# Substitutions in a minibinder against a DUF1232 domain-containing protein

The target was a bacterial DUF1232 domain-containing protein.

Target sequence: MKSRKDNGITRKQARAIVTRDARQVTEQDVENVLNKSEELRRRFETGGPLGKFVDDFKLLFAVVRDYRHGRYRKIPFWTIAAIVAGFLYVLNPFDLIPDFIPLVGQIDDAAVVAACLLMVRQDLHRYKKWKIENQD

Starting binder sequence: SNMTVAEIRRAVRALERSPEPSDEVAVDLVLIAVEVGERDGFPDELMEAHERLLRVMARHRIISAEVAARKPRRMRRRREEWERRRAAQ

Folding the sequences together gives this model.
């Protein structure tokens, strides 16, 4: 249960998690996230706790896919890593380490997604312009 | 996006009247227009709004004149494809 007094701390913690985990993201992690598209889509389904981010999810997933496939490389790997870190958190990457389940569940998935979006906002805008200019 | 064609038209009109239209708003609105078309169809009102939006964006150098000239043909192709899918049902 979250209180209103902890919202600022939660956002700060969410950004710290993304930043820390982004440092560990590899090209293999990028590929692994792209292979879990249906699992991610279900987490962002309309009506679920992340449903308000469904359009954001589509955009974030698209830029990672265009990066991995070589279509769009005018983006820092750090930005891709931040997005992938956010997706890995939503997928619950610590399910192989059950002892950490209570600790992992302390930060709301929505807070992590919101933090990712704020961190990558300018790069996403550049990507949107590229989509308009280069895609059908 | 849950925008309607009428809301898109109003937003385009607002951008046309602005001396400095928001780059971010204009870019988002292009993508929304495509999304709404793919979801609900491409009535003439949407096609016109899309073309006007591209002209505003080119006038303010948000996109190149070349892109603005090319994209209406792409949008008409999307409408044709959408109509074929409906007819196949």

All structures and outcomes below were computational predictions, not laboratory measurements.

## Trial 1. D23P

The D23P variant's predicted affinity was far lower than that of the starting design, the first incumbent. In helix 2 of the binder, D23 had hydrogen-bonded to target H125 and formed a salt bridge with target K129. The variant could not be placed reliably on the target. Proline can make neither side-chain interaction and may also have disturbed the helix.

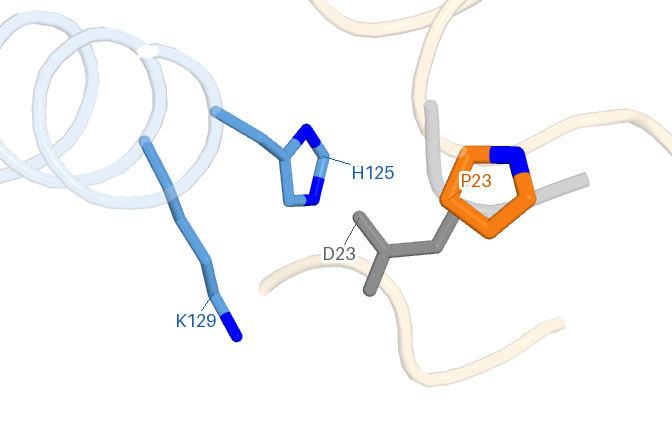
D23P near target H125 and K129, with the old side chain in gray, the new one in orange and target residues in blue. Here and below, any dashes link polar atoms that lie close in one sampled model; some don't hold up in repeat predictions, and the text doesn't count them.

## Trial 2. E24L

The sequence containing E24L was predicted to bind more loosely than the incumbent. Both glutamate and leucine at this helix 2 position rested against target H125, so the contacts did not explain the decline. Removing a negative charge beside a lysine- and arginine-rich target helix may have contributed.

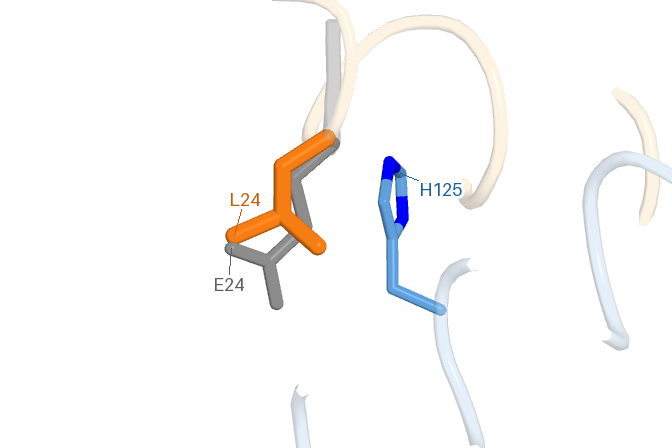
E24L beside target H125.

## Trial 3. D23Q

With D23Q, the binder underperformed the incumbent in the prediction. Its position on the target was uncertain, leaving no dependable contacts to compare. Glutamine can form hydrogen bonds but, like proline, cannot replace the salt bridge to target K129, which suggested that the charge mattered.

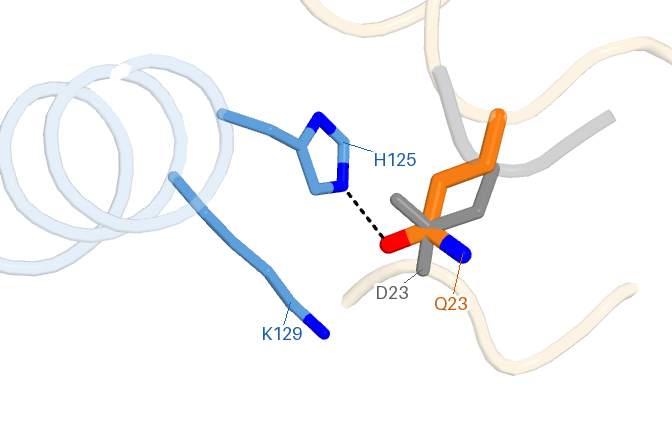
D23Q with target H125 and K129.

## Trial 4. D28Y

All told, the D28Y variant was expected to bind much more weakly than the incumbent. D28, in helix 2, had formed a salt bridge with target K128, and no reliable binding arrangement emerged with tyrosine. Lost charge, added bulk or both could have been responsible.

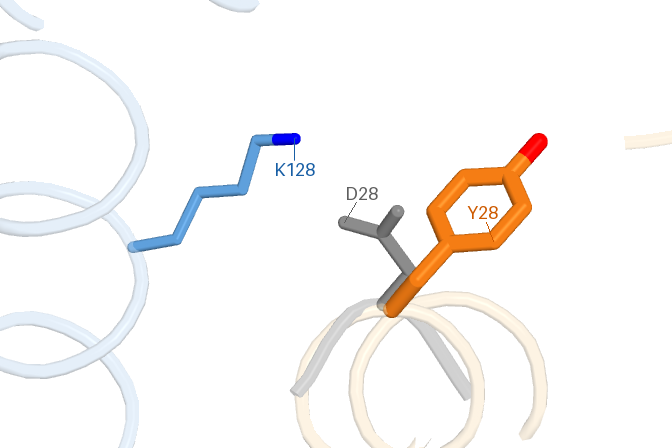
D28Y near target K128, with the variant superimposed on the earlier design's pose.

## Trial 5. V67A

The computed affinity of the V67A variant was higher than the incumbent's. Alanine retained valine's contact from helix 4 to target E133, while nearby binder residue S64 gained backbone and side-chain hydrogen bonds to that glutamate. The smaller side chain may have let the S64 loop approach more closely, and alanine also suits helices better than valine. V67A was carried forward.

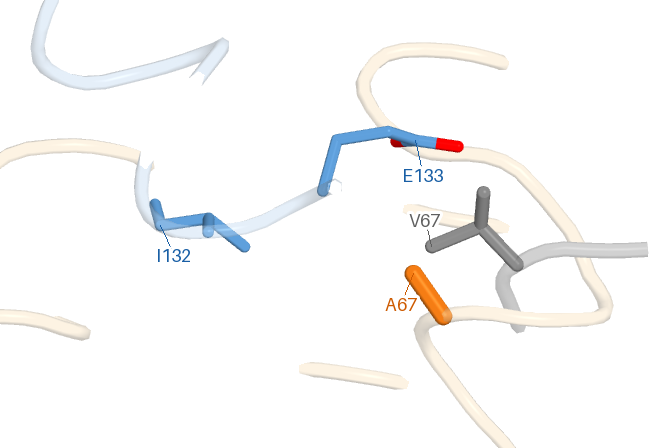
V67A with target I132 and E133.

## Trial 6. R78Y

The sequence containing R78Y bound far more loosely than the incumbent in the model. From helix 4, R78 had lain against D136, the target's last residue, forming a salt bridge and a hydrogen bond to its backbone. Tyrosine only grazed it. The acidic end of the target chain apparently suited a long, positive side chain better than a neutral ring.

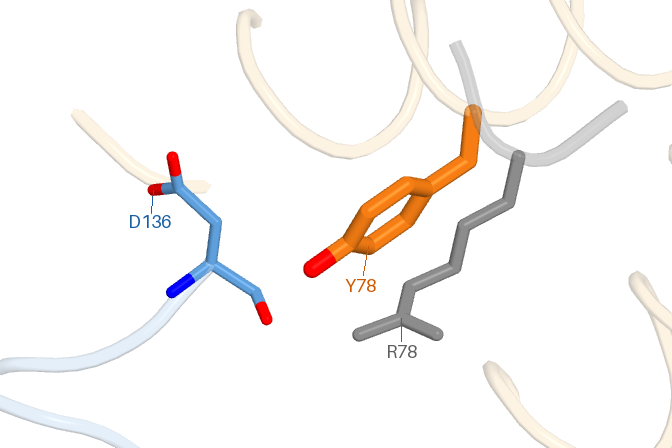
R78Y beside target D136.

## Trial 7. E35M

With E35M, the binder was predicted to perform about as well as the incumbent, which was retained. E35, in helix 2, had touched target D55, bringing like charges together. Methionine preserved the contact without the charge, so any repulsion was probably minor or its removal was offset.

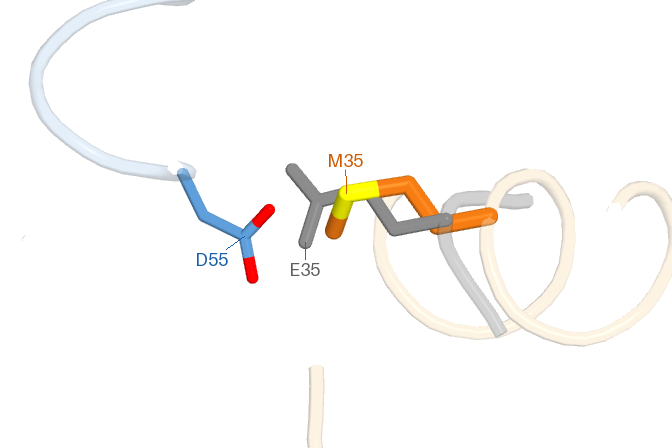
E35M beside target D55.

## Trial 8. K71Q

Overall, the K71Q variant was computed to bind more strongly than the incumbent. Like lysine, glutamine at this helix 4 position hydrogen-bonded to the backbone of target I132 and Q135 and lay against I132. Binder I63 also gained contact with I132. A shorter, neutral donor may have allowed a closer fit, although the local contacts did not show why. K71Q joined V67A in the incumbent.

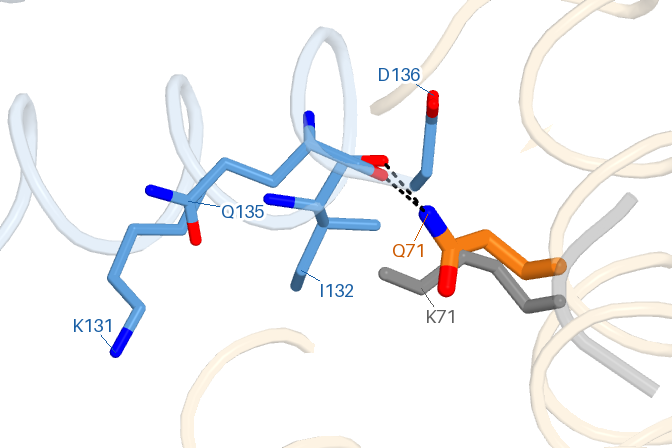
K71Q with target K131, I132, Q135 and D136.

## Trial 9. R70Q

The R70Q variant's modelled affinity fell below the incumbent's. R70, in helix 4, had hydrogen-bonded to the backbone of target E133, whereas glutamine made no lasting contact, perhaps for lack of reach.

The interface also shifted. Binder L31 met target I132, binder E35 formed a salt bridge with target K58, and the backbone of binder I62 bonded to target K129. Binder D23 and I63 lost their packing on target K129 and I132, respectively, and binder S64 lost its side-chain bond to target E133.

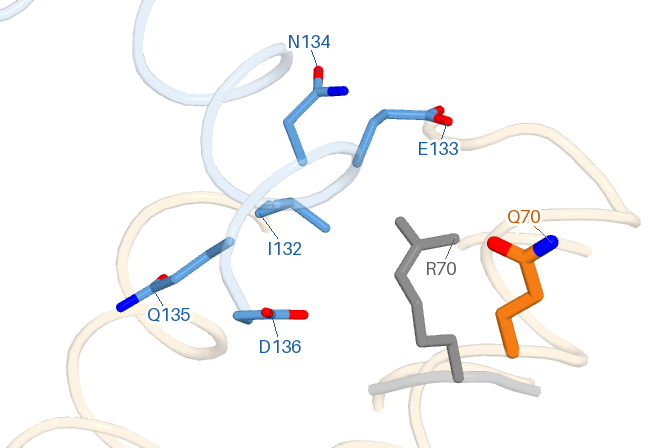
R70Q with target residues I132 through D136.

## Trial 10. E35D

The sequence containing E35D was predicted to bind about as tightly as the incumbent and was not adopted. Aspartate kept a negative charge near target D55 but no longer packed against it, while binder R70 gained contact with target D136. Together with E35M, this suggested that position 35 contributed little.

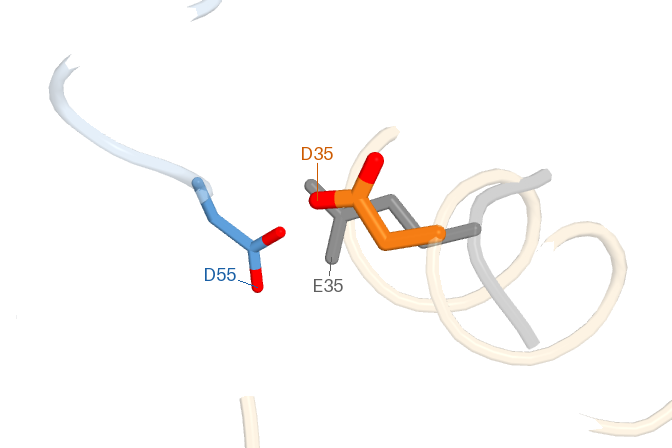
E35D near target D55.

## Trial 11. R74K

With R74K, the binder fell short of the incumbent in the prediction. R74, in helix 4, had touched target D136 and hydrogen-bonded to its backbone. Lysine still touched D136 but bonded to the backbone of target Q135 instead, and binder I63 lost contact with target I132. Since the charge was conserved, arginine's reach or hydrogen-bonding geometry probably mattered.

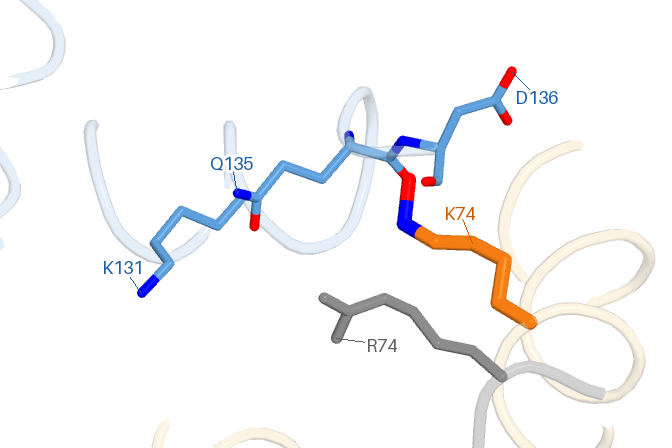
R74K with target K131, Q135 and D136.

## Trial 12. S64Y

On balance, the S64Y variant was expected to bind far more weakly than the incumbent. S64, in the loop before helix 4, had held target E133 through both its backbone and its hydroxyl. The variant had no trustworthy placement on the target. Tyrosine carries its hydroxyl much farther out, on a ring that may have been too large for this site.

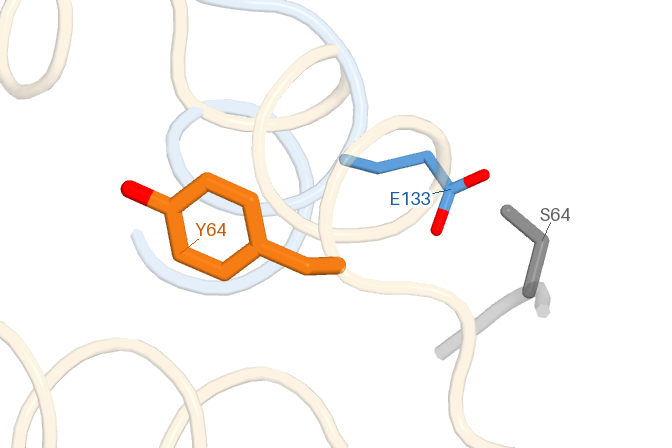
S64Y near target E133, with the variant superimposed on the earlier design's pose.

## Trial 13. E24D

Predicted affinity was lower for the E24D variant than for the incumbent. By this stage, E24 formed a salt bridge with target R121 as well as resting on target H125. Aspartate kept the H125 contact and added a hydrogen bond there, but lost the bridge. Taken with E24L, this suggested a need for both glutamate's charge and its length.

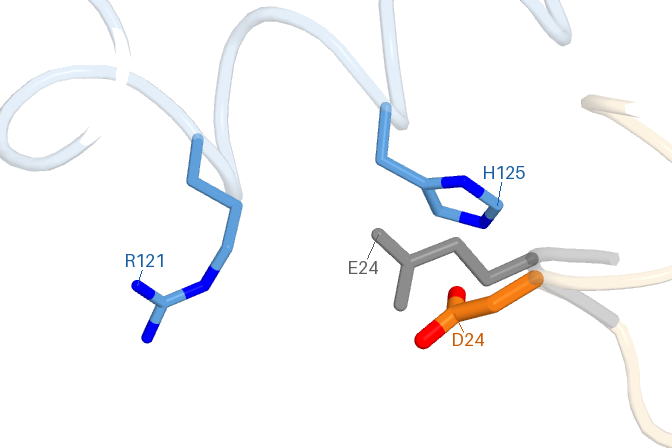
E24D with target R121 and H125.

## Trial 14. R70V

The sequence containing R70V was modelled as binding more loosely than the incumbent. Valine lost arginine's hydrogen bond to the backbone of target E133 and made no stable contact. Binder L31 and I62 gained contacts with target I132 and K129, respectively, but binder D23 and I63 lost packing, and binder Q71 lost its bond to target Q135. As with R70Q, a shorter, neutral residue seemed unable to secure the end of the target helix.

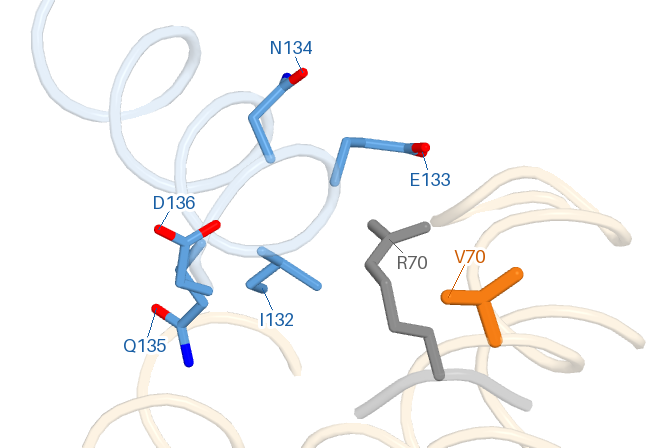
R70V with target residues I132 through D136.

## Trial 15. D23N

With D23N, the binder was predicted to perform far worse than the incumbent. D23 had hydrogen-bonded to target H125 and both packed and formed a salt bridge with target K129; the variant's placement was unreliable. Asparagine nearly matches aspartate in shape, making this the clearest indication that position 23 needed a negative charge.

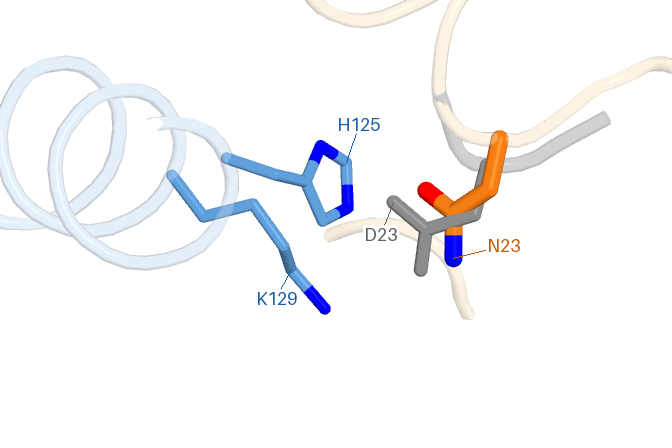
D23N with target H125 and K129.

## Trial 16. M57F

Altogether, the M57F variant was computed to bind more weakly than the incumbent. M57, in helix 3, had only brushed target I132, whereas phenylalanine packed against it. Binder L31 also reached I132, and binder I62 bonded to target K129. However, binder I63 moved from target I132 to E133, binder S64 lost its backbone bond to E133, and binder D23 lost its packing on K129. The ring may have displaced the neighboring loop.

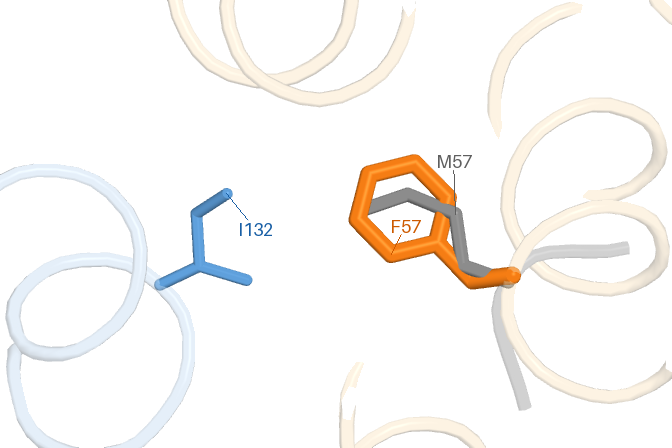
M57F beside target I132.

## Trial 17. Q71M

The Q71M variant's expected affinity was below the incumbent's. Methionine still lay against target I132 but could not replace glutamine's hydrogen bonds to the backbone of I132 and Q135. Binder S64 lost its bonds to target E133, and binder I63 left I132. New contacts from binder L31 and I62 apparently did not compensate. Position 71 thus seemed to need a hydrogen-bond donor, which lysine and glutamine both supplied.

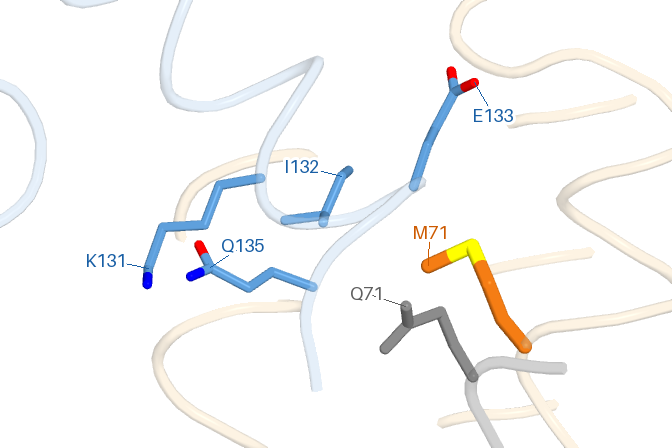
Q71M with target K131, I132, E133 and Q135.

## Trial 18. L31F

The sequence containing L31F was predicted to bind more tightly than the incumbent. L31, in helix 2, had contacted only target K128 in that design, whereas phenylalanine spanned target K128, K131 and I132. Binder R70 also gained contact with target D136. The larger ring plausibly covered more of the nonpolar surface formed by the isoleucine and the lysines' hydrocarbon stems. L31F was carried forward.

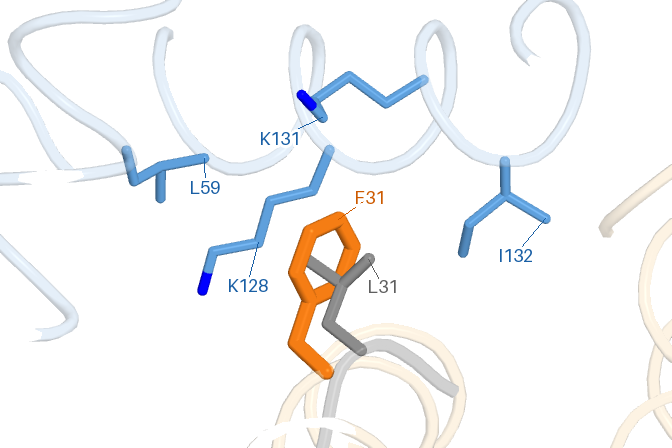
L31F with target L59, K128, K131 and I132.

## Trial 19. M57F

With M57F, now alongside F31, the binder greatly underperformed the incumbent in the prediction. Phenylalanine again turned a marginal contact with target I132 into packing, and binder I62 and I63 gained contacts with target K129 and E133, respectively. Binder S64 lost its side-chain bond to target E133, binder R70 its packing on target D136, and binder Q71 its bond to target Q135. In both backgrounds, extra bulk here appeared to unsettle the polar contacts nearby.

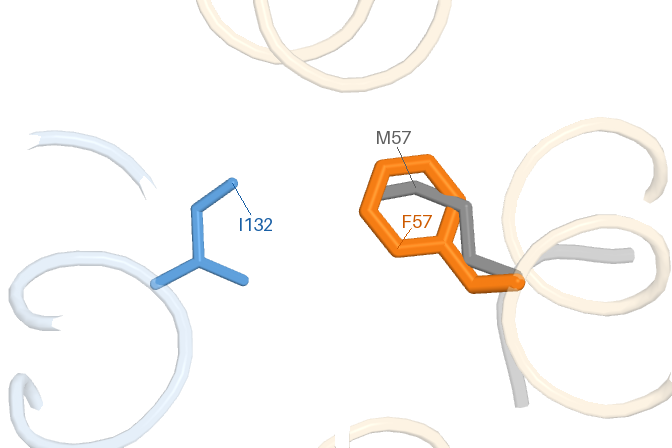
M57F beside target I132.

## Final design and target preferences

The best design combined L31F, V67A and K71Q. It was predicted to bind far better than the starting design, with a confidently modelled interface.

Final binder sequence: SNMTVAEIRRAVRALERSPEPSDEVAVDLVFIAVEVGERDGFPDELMEAHERLLRVMARHRIISAEAAARQPRRMRRRREEWERRRAAQ

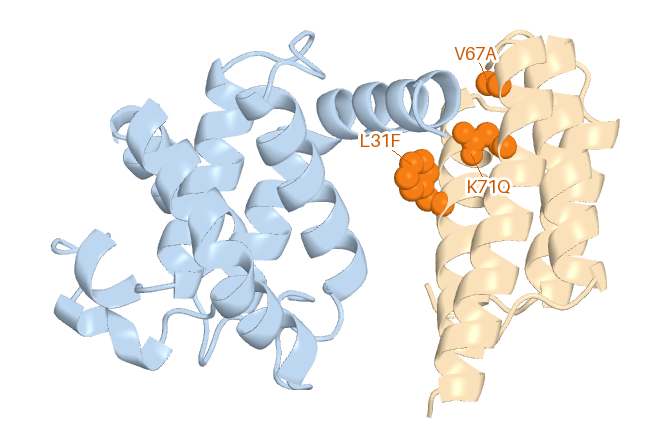
The final complex, with the target in pale blue, the binder in pale orange and side chains that differ from the start as orange spheres.

The predictions favored a binder that gripped the target's last helix and tail. Along the basic stretch, they favored acidic residues in binder helix 2: D23 for target H125 and K129, E24 for target R121, and D28 for target K128. Around target I132, they favored nonpolar packing from binder V27, V30, F31 and I63, although V27, V30 and I63 were never varied.

At target E133, small binder residues were preferred, with S64 supplying hydrogen bonds and A67 packing alongside. The target backbone from I132 to D136 suited donors in binder helix 4, namely R70, Q71 and R74. Arginine was also preferred to tyrosine at binder position 78, although in the final model R77 made the salt bridge to target D136. Binder position 35 tolerated both replacements tried.

The predictions disfavored neutralizing binder D23, E24 or D28, shortening E24, replacing R70, R74 or R78, removing the donor at position 71, and placing aromatic rings at 57 or 64. Added packing against target I132 accompanied better predicted binding only when the surrounding hydrogen bonds survived.